Scientist: The target is a bacterial protein of the nuclear transport factor 2 family, with this sequence: MTTKEIVDKYFECVNKGDWDGWLELFDDKVVMDEQMLGHIEGRKDLAKGIEGLRSNKDFHNYPQEIVIEGERAVVICHLTTPFHNNKIDIRVANFYKIKNGKIVYFANFHDTAPFKG

The starting design is an 87-residue minibinder: SEEARKRKIEADQKKAQAEIDELKEEKKGLNKSDPDFDEMKEALDLAQALLDASIASTDLDEQELGIFLALYEYVRAYLLAKKIKAR

Predicted structure:
Amino acid sequence: MTTKEIVDKYFECVNKGDWDGWLELFDDKVVMDEQMLGHIEGRKDLAKGIEGLRSNKDFHNYPQEIVIEGERAVVICHLTTPFHNNKIDIRVANFYKIKNGKIVYFANFHDTAPFKG
Amino acid sequence: SEEARKRKIEADQKKAQAEIDELKEEKKGLNKSDPDFDEMKEALDLAQALLDASIASTDLDEQELGIFLALYEYVRAYLLAKKIKAR
């Protein structure tokens, strides 16, 4: 899969709630810097990190702008989800590094104030 | 079907409880003086409270949201505990 195809599949899986398909996009030794959860190493801990999302039918993340340079991508996206007593509705920047058709590094960046309540 | 949804909710609640219980046991061996210990404990306590509220609810949407939030806070605690253990 090309970098563009992987990024497109990433959002397709999120918005369909296909978390098994989503996990398959990641390298076994992926590193993730998730802004709320922090640093995650390996696909096993990543799977644990998204386990709760399998119970959240209202988690959506829509890509708005996609910028690709070789095996790197940045996506500006629109995330909506219930979270405690709030309804999250924010802009997020996702950063991807791809290698051998798998995501080997991911980080996201967003306003954290809506998650603190 | 609603019956299938209810069975899945109950299974997910049981699984979440087992994971929280496992981390509570691991917590007993963690360095309580570690700078991340209090935050880990707070997240784990919150995870348990959210799961309890999910189990007590009679609204299926509230039950599912509670599972999501409980597992989110559980994962926060799990990652902090892993950091403490690595030190």
């Amino acid at each position: 899969m090309t970098t563009k195809e992987i990024v497109d599949k990433y959002f397709e899986c999120v918005n369909k709630g296909d978390w098994d398909g989503w996990l398959e996009l990641f390298d076994d030794k992926v590193v993730m810097d998730e802004q709320m959860l922090g640093h995650i190493e390996g696909r096993k801990d990543l799977a644990k990190g998204i386990e709760g999302l399998r119970s959240n039918k209202d988690f959506h993340n829509y890509p708005q702008e996609i910028v690709i340079e070789g095996e790197r991508a940045v996506v500006i996206c629109h995330l909506t989800t219930p979270f405690h007593n709030n309804k999250i509705d924010i802009r997020v920047a996702n950063f991807y590094k791809i290698k051998n058709g798998k995501i080997v590094y991911f980080a996201n960046f967003h306003d954290t104030a809506p998650f603190k309540g | 079907s609603e019956e299938a949804r209810k069975r899945k909710i109950e299974a997910d609640q049981k699984k979440a409880q087992a994971e929280i219980d496992e981390l509570k046991e691991e917590k007993k061996g963690l360095n309580k003086s570690d700078p991340d210990f209090d935050e880990m404990k707070e997240a784990l306590d919150l995870a348990q409270a959210l799961l309890d509220a999910s189990i007590a609810s009679t609204d299926l949407d509230e039950q599912e949201l509670g599972i999501f939030l409980a597992l989110y806070e559980y994962v926060r605690a799990y990652l902090l505990a892993k950091k403490i253990k690595a030190r």

How does it sit?

Colleague: Mostly on its third helix. The binder's Phe68, Leu69 and Tyr72 gather around target Phe83, its Val75 and Leu79 rest on target Leu37, and its Tyr78 and Lys82 engage target Asp45. From the first helix, Lys15 and Glu19 form salt bridges with target Glu51 and Lys48. All the structures and outcomes here are computed, with the effect of each edit inferred from prediction and never measured.

Scientist: Take the starting design as the baseline. Is E64K something I'd regret ordering, binding-wise?

Colleague: Probably; predicted binding gets far worse. Glu64, on the binder's third helix, only grazes target Ser55 and Lys57, yet with lysine there the design has no reliable placement. A positive charge beside the target's lysine may be repelled.

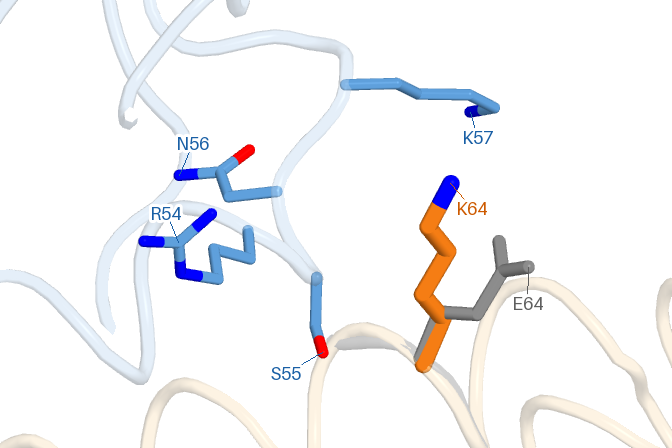
E64K overlaid on the baseline's pose near target Ser55 and Lys57, with the old side chain gray, the new one orange and target residues blue. Only one of the repeated predictions is pictured each time, with dashes for its possible hydrogen bonds; the text goes by what most predictions agree on, which may be fewer bonds.

Scientist: Consider I67M with L79R. Does the pair raise, lower, or preserve binding?

Colleague: It lowers predicted binding sharply, and no trustworthy pose remains. In the baseline, binder Ile67 lies against target Ser55, and binder Leu79 against target Leu37 and Ile40. A charged arginine seems ill suited to that greasy patch, but either edit could be responsible.

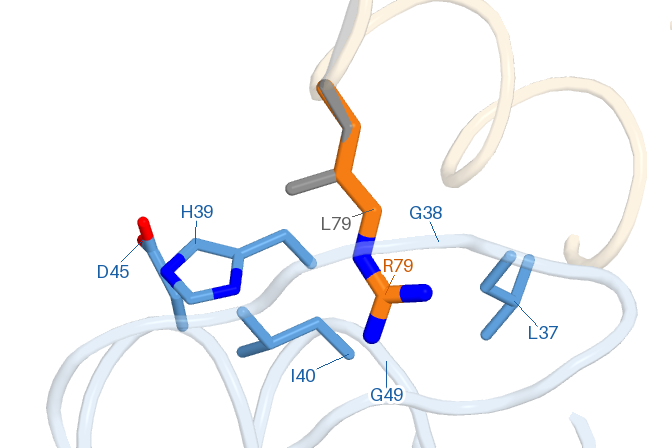
L79R overlaid on the baseline's pose near target Leu37 and Ile40.

Scientist: A labmate thinks the design with D12S and D45E binds more poorly than the baseline. Is that true?

Colleague: No, it is predicted to bind more strongly, and it becomes the baseline. Position 12, on the binder's first helix, brushes target Ser55 before and after. The binder's own position 45, on its second helix, has no lasting target contact either way. The contacts don't explain the gain or say which edit supplies it.

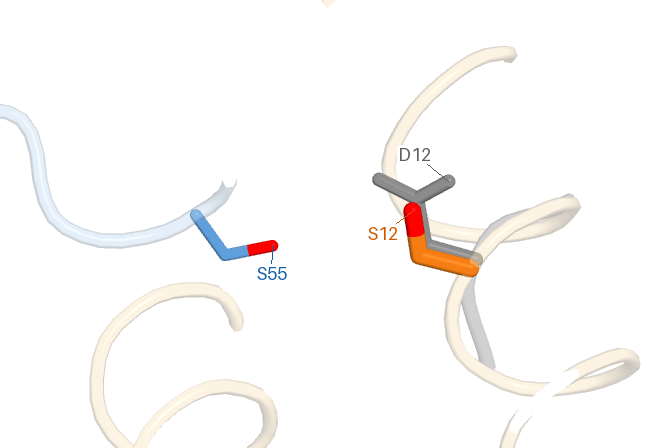
D12S beside target Ser55.

Scientist: What is the net effect of adding V75F?

Colleague: A net gain in predicted binding, so it joins the baseline. Val75, on the binder's third helix, touches target Leu37 and Gly49. Phenylalanine keeps both and reaches target Ile40, Asp45 and Lys48. Binder Tyr74 also settles against target Lys48, and binder Arg76 against target Leu37. The ring probably fills space that valine leaves open, with the glycine making room.

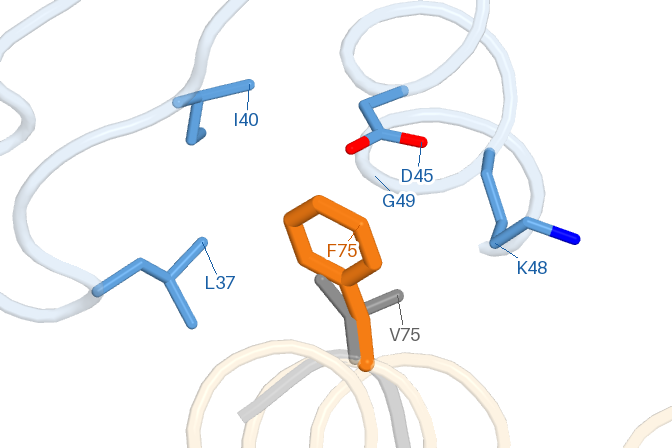
V75F among target Leu37, Ile40, Asp45, Lys48 and Gly49.

Scientist: Would I regret ordering I67L?

Colleague: Not really; predicted binding is essentially unchanged, so the baseline keeps Ile67. Leucine leans on target Ser55 just as isoleucine does, as suits a side chain of the same size. The salt bridge from binder Lys15 to target Glu51 disappears without evident cost.

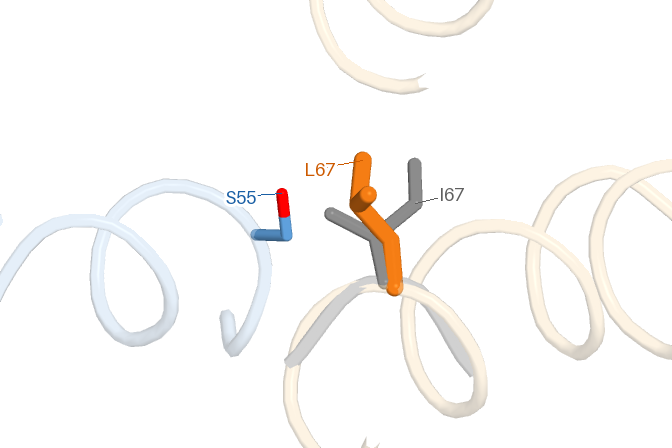
I67L beside target Ser55.

Scientist: Consider F68K with Y78I. Do they raise, lower, or preserve binding?

Colleague: They lower it greatly in the prediction, which cannot place the binder with confidence. The baseline's Phe68 nestles among target Gly52, Leu53, Asn56 and Phe83, while its Tyr78 hydrogen-bonds to target Asp45 and lies along target Lys48. Losing both rings, and putting a charge into a largely nonpolar site, could explain it, though the blame can't be divided.

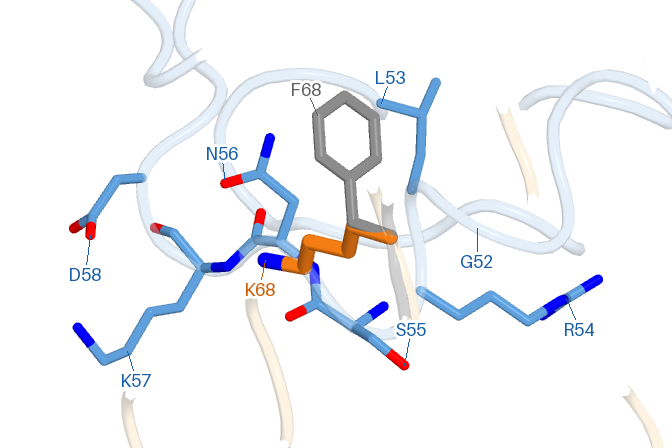
F68K overlaid on the baseline's pose near target Gly52, Leu53 and Asn56.

Scientist: Is it true that the L71F design binds more poorly than the baseline?

Colleague: No, predicted binding is comparable, and Leu71 stays. At this spot midway along the binder's third helix, leucine and phenylalanine both cover target Glu51 and Gly52. The ring fits but finds no new partner.

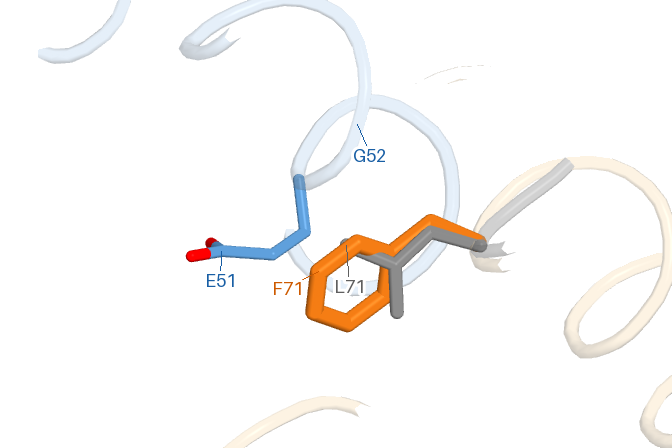
L71F against target Glu51 and Gly52.

Scientist: What is the net effect of L46Y with R76Q?

Colleague: No net effect is predicted, and the baseline stands. On the binder's second helix, Tyr46 presses on target His84, which leucine only skims. Binder Gln76 trades arginine's packing on target Leu37 for hydrogen bonds to the backbone of target Met36 and Leu37, and binder Tyr72 also engages Met36. However, binder Glu73 lets go of target His84, and binder Tyr74 of target Lys48. Gains and losses may cancel.

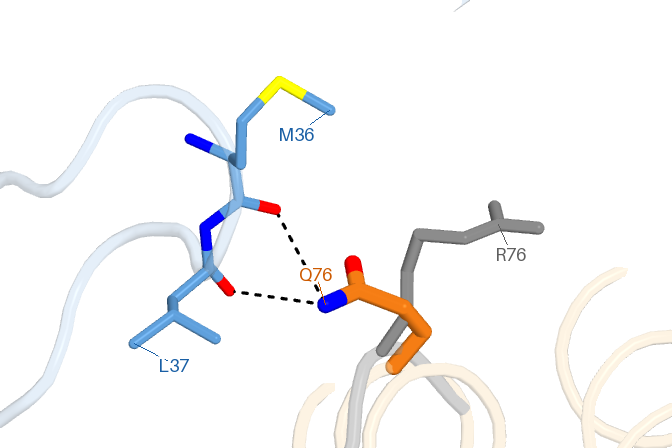
R76Q beside target Met36 and Leu37.

Scientist: Is L69F an order I'd regret?

Colleague: Not really; binding is expected to stay about the same, and the edit is not kept. Binder Leu69 sits against the target's Phe83 and His84. Phenylalanine adds target Pro82, and binder Leu65 picks up target Asn56. Leucine apparently covers this patch well enough already.

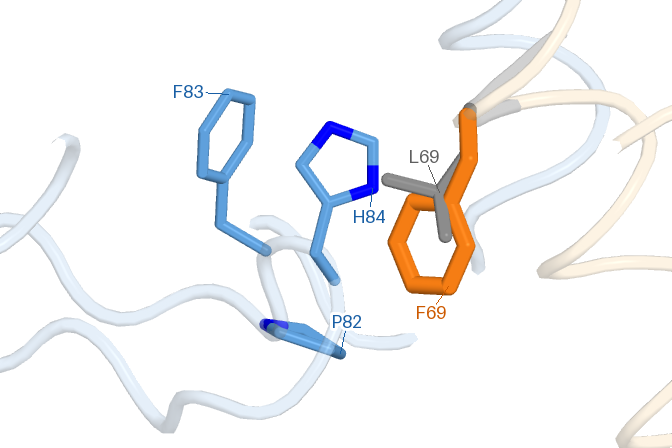
L69F against target Pro82, Phe83 and His84.

Scientist: Consider K15E with F68Y. Is binding raised, lowered, or preserved?

Colleague: Preserved, by prediction, leaving the baseline as it is. Binder Glu15 replaces the salt bridge to target Glu51 with a pair of like charges. Binder Tyr68 keeps phenylalanine's contacts with target Gly52, Leu53 and Asn56 but loses Phe83. I infer that this salt bridge is dispensable and that the site at 68 can accommodate a ring with a hydroxyl.

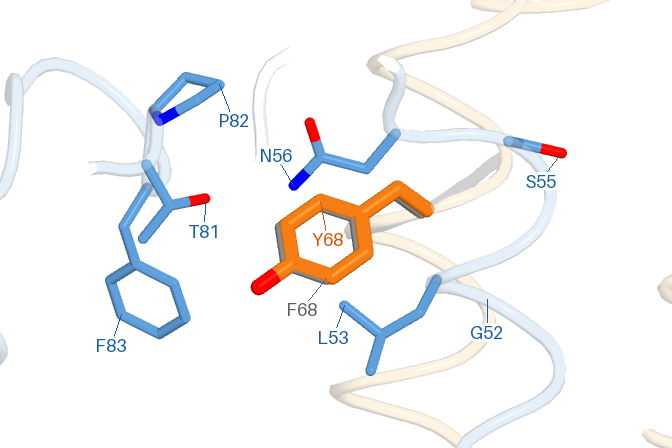
F68Y among target Gly52, Leu53, Asn56 and Phe83.

Scientist: My labmate expects L46F with D61Y to bind more poorly than the baseline. Do you agree?

Colleague: No, the two designs are comparable in predicted binding, so neither edit is adopted. Binder Phe46 makes fuller contact with target His84 than leucine does. On the binder's third helix, Tyr61 gives up aspartate's salt bridge to target Lys57, instead lying against Lys57 and Asp58 and hydrogen-bonding to the latter. These contacts may make up for the lost charge pair.

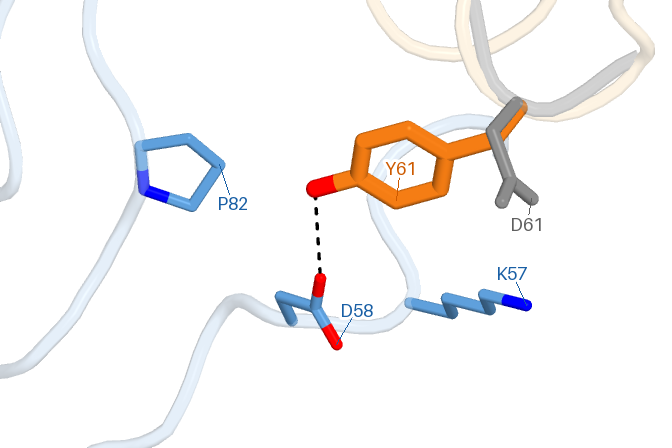
D61Y near target Lys57, Asp58 and Pro82.

Scientist: What net effect does L71Y have?

Colleague: None to speak of in the prediction, so Leu71 remains. Tyrosine rests on the same target residues, Glu51 and Gly52, and its hydroxyl makes no new hydrogen bond with the target. As with phenylalanine, extra bulk seems to buy nothing here.

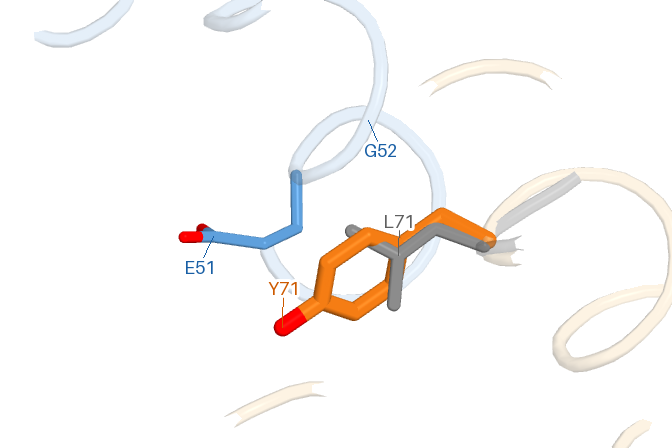
L71Y against target Glu51 and Gly52.

Scientist: Would I regret ordering E64I?

Colleague: Probably; predicted binding is much worse. Binder Ile64 packs against target Ser55, as binder Phe68 now does too, but glutamate's light touch on target Lys57 is gone. The added packing doesn't account for the drop. Since lysine also fares badly here, the negative charge near Lys57 may matter more than such faint contact suggests.

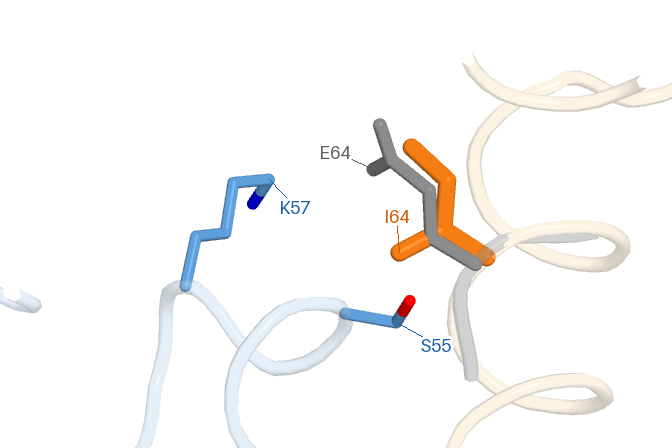
E64I near target Ser55 and Lys57.

Scientist: Consider L71M. Does it raise, lower, or preserve binding?

Colleague: It preserves predicted binding, and the baseline is unaltered. Methionine takes over leucine's contacts with target Glu51 and Gly52. Binder Arg5 comes close to the like-charged target Lys57, with no apparent penalty. Position 71 seems content with various sizeable, mostly nonpolar side chains.

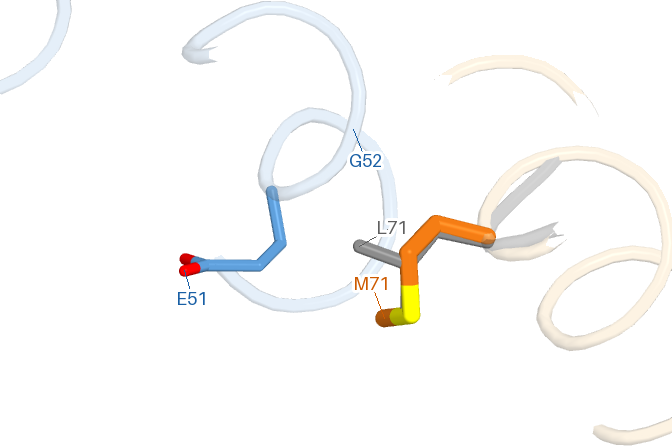
L71M against target Glu51 and Gly52.

Scientist: Is it true that the design with Y78L and L79F binds more poorly than the baseline?

Colleague: Yes, far more poorly by prediction, with no dependable pose. Leucine at binder position 78 cannot make tyrosine's hydrogen bond to target Asp45 and has no flat ring to lay along target Lys48. Phenylalanine may also crowd target Leu37 and Ile40, where binder Leu79 fits. Neither possibility is isolated.

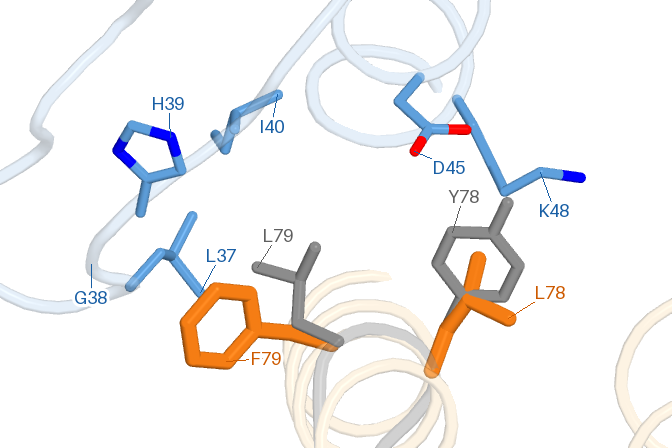
L79F and Y78L overlaid on the baseline's pose near target Leu37, Ile40, Asp45 and Lys48.

Scientist: What is the net effect of Y78W?

Colleague: No net change in predicted binding, so Tyr78 is retained. Tryptophan still lies against target Asp45 and Lys48 but lacks the hydrogen bond to Asp45, while binder Tyr74 gains one to Lys48. That suggests a broad ring counts for more at 78 than tyrosine's particular hydrogen bond.

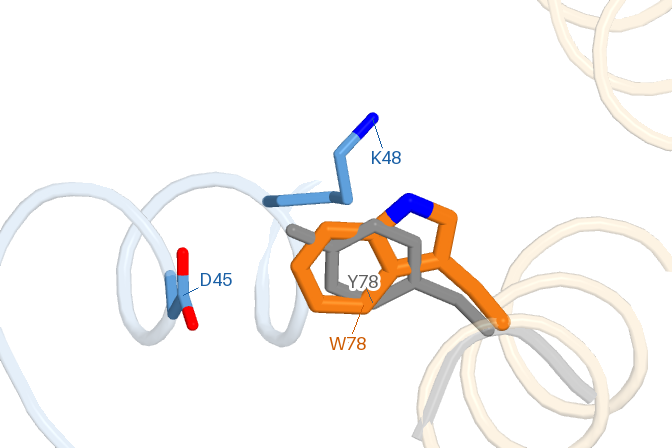
Y78W against target Asp45 and Lys48.

Scientist: Is L46I with R76I something I'd regret ordering?

Colleague: Not really; modelled binding is about level, and the baseline holds. Binder Ile46 loses leucine's faint contact with target His84, and binder Ile76 only grazes target Leu37, where arginine packs. Binder Glu73 also leaves His84, and binder Leu79 slips off Leu37. None of these contacts appears essential.

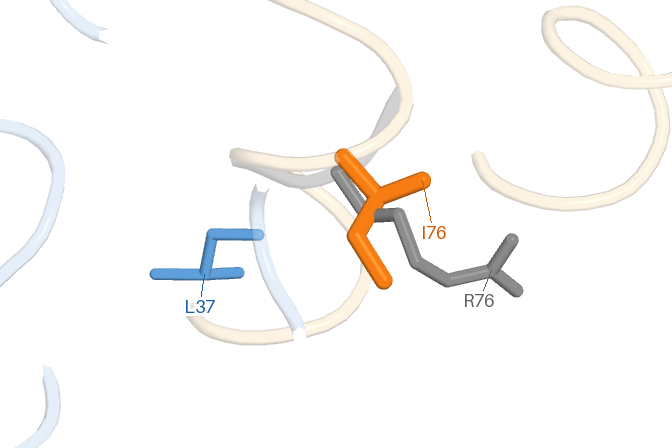
R76I beside target Leu37.

Scientist: Consider F68T with Y72M. Do they raise, lower, or preserve binding?

Colleague: They lower predicted binding. Binder Thr68 hydrogen-bonds to the backbone of target Gly52 and still touches Asn56, but no longer reaches Leu53 or Phe83. Binder Met72 keeps target Phe83 and exchanges Leu37 for Met36. The binder's Glu73 and Arg76 lose their target contacts too. One hydrogen bond probably cannot replace the packing of two rings, though each edit's share is unknown.

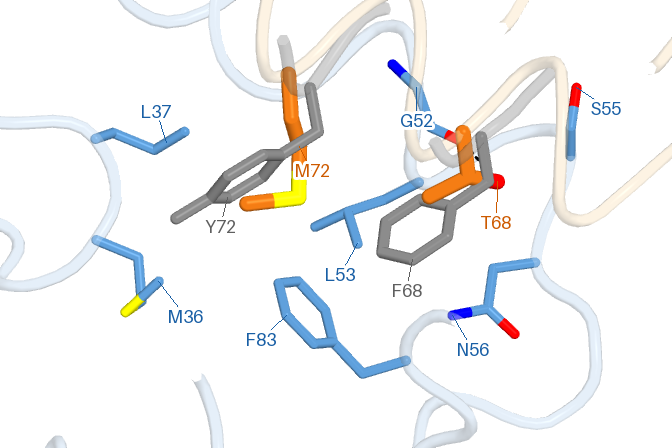
F68T and Y72M near target Met36, Leu37, Gly52, Leu53, Asn56 and Phe83.

Scientist: My labmate suspects that E64Q with F75L binds more poorly than the baseline. Is that so?

Colleague: Yes, predicted binding is weaker. Binder Gln64 packs on target Ser55 but has no charge to offer target Lys57. Binder Leu75 touches only target Leu37, giving up the ring's reach to Ile40, Asp45, Lys48 and Gly49, and binder Tyr74 comes off Lys48. Both edits could contribute, given the earlier results at these positions.

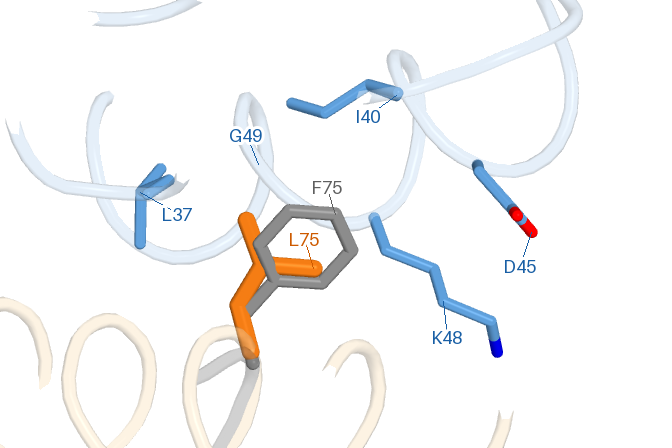
F75L among target Leu37, Ile40, Asp45, Lys48 and Gly49.

Scientist: Which design comes out best overall?

Colleague: The one carrying D12S, D45E and V75F. It has a confidently modelled interface and is predicted to bind far better than the starting design. Its sequence is: SEEARKRKIEASQKKAQAEIDELKEEKKGLNKSDPDFDEMKEALELAQALLDASIASTDLDEQELGIFLALYEYFRAYLLAKKIKAR

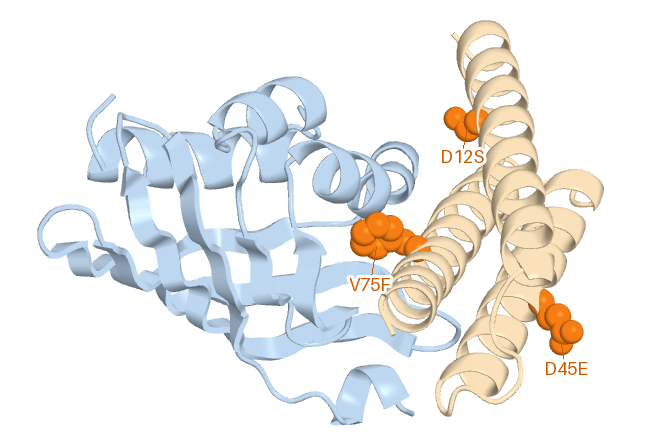
The whole final complex, with the target pale blue, the binder pale orange and the side chains that differ from the start as orange spheres.

Scientist: So what does this target want from a binder?

Colleague: The predictions favor a helix that lays aromatic and other nonpolar side chains across the target's Leu37, Ile40, Leu53 and Phe83 and over its Gly49 and Gly52. The clearest single gain is phenylalanine at binder position 75. They also favor glutamate at 64, near target Lys57, and Ser12 with Glu45 as a pair, for reasons the contacts don't reveal.

From paired edits, and so less certainly, they favor phenylalanine or tyrosine at binder position 68, tyrosine at 72, tyrosine or tryptophan at 78, and leucine at 79. Positions 67, 69 and 71 accept similar or larger nonpolar residues without predicted benefit, and 15, 46, 61 and 76 look tolerant.

The things to avoid are removing the negative charge at 64, replacing the rings with smaller or nonaromatic side chains, and putting positive charges into the nonpolar contacts at 68 or 79. Extra contacts alone are a poor guide, since several designs gain them with no improvement in predicted binding.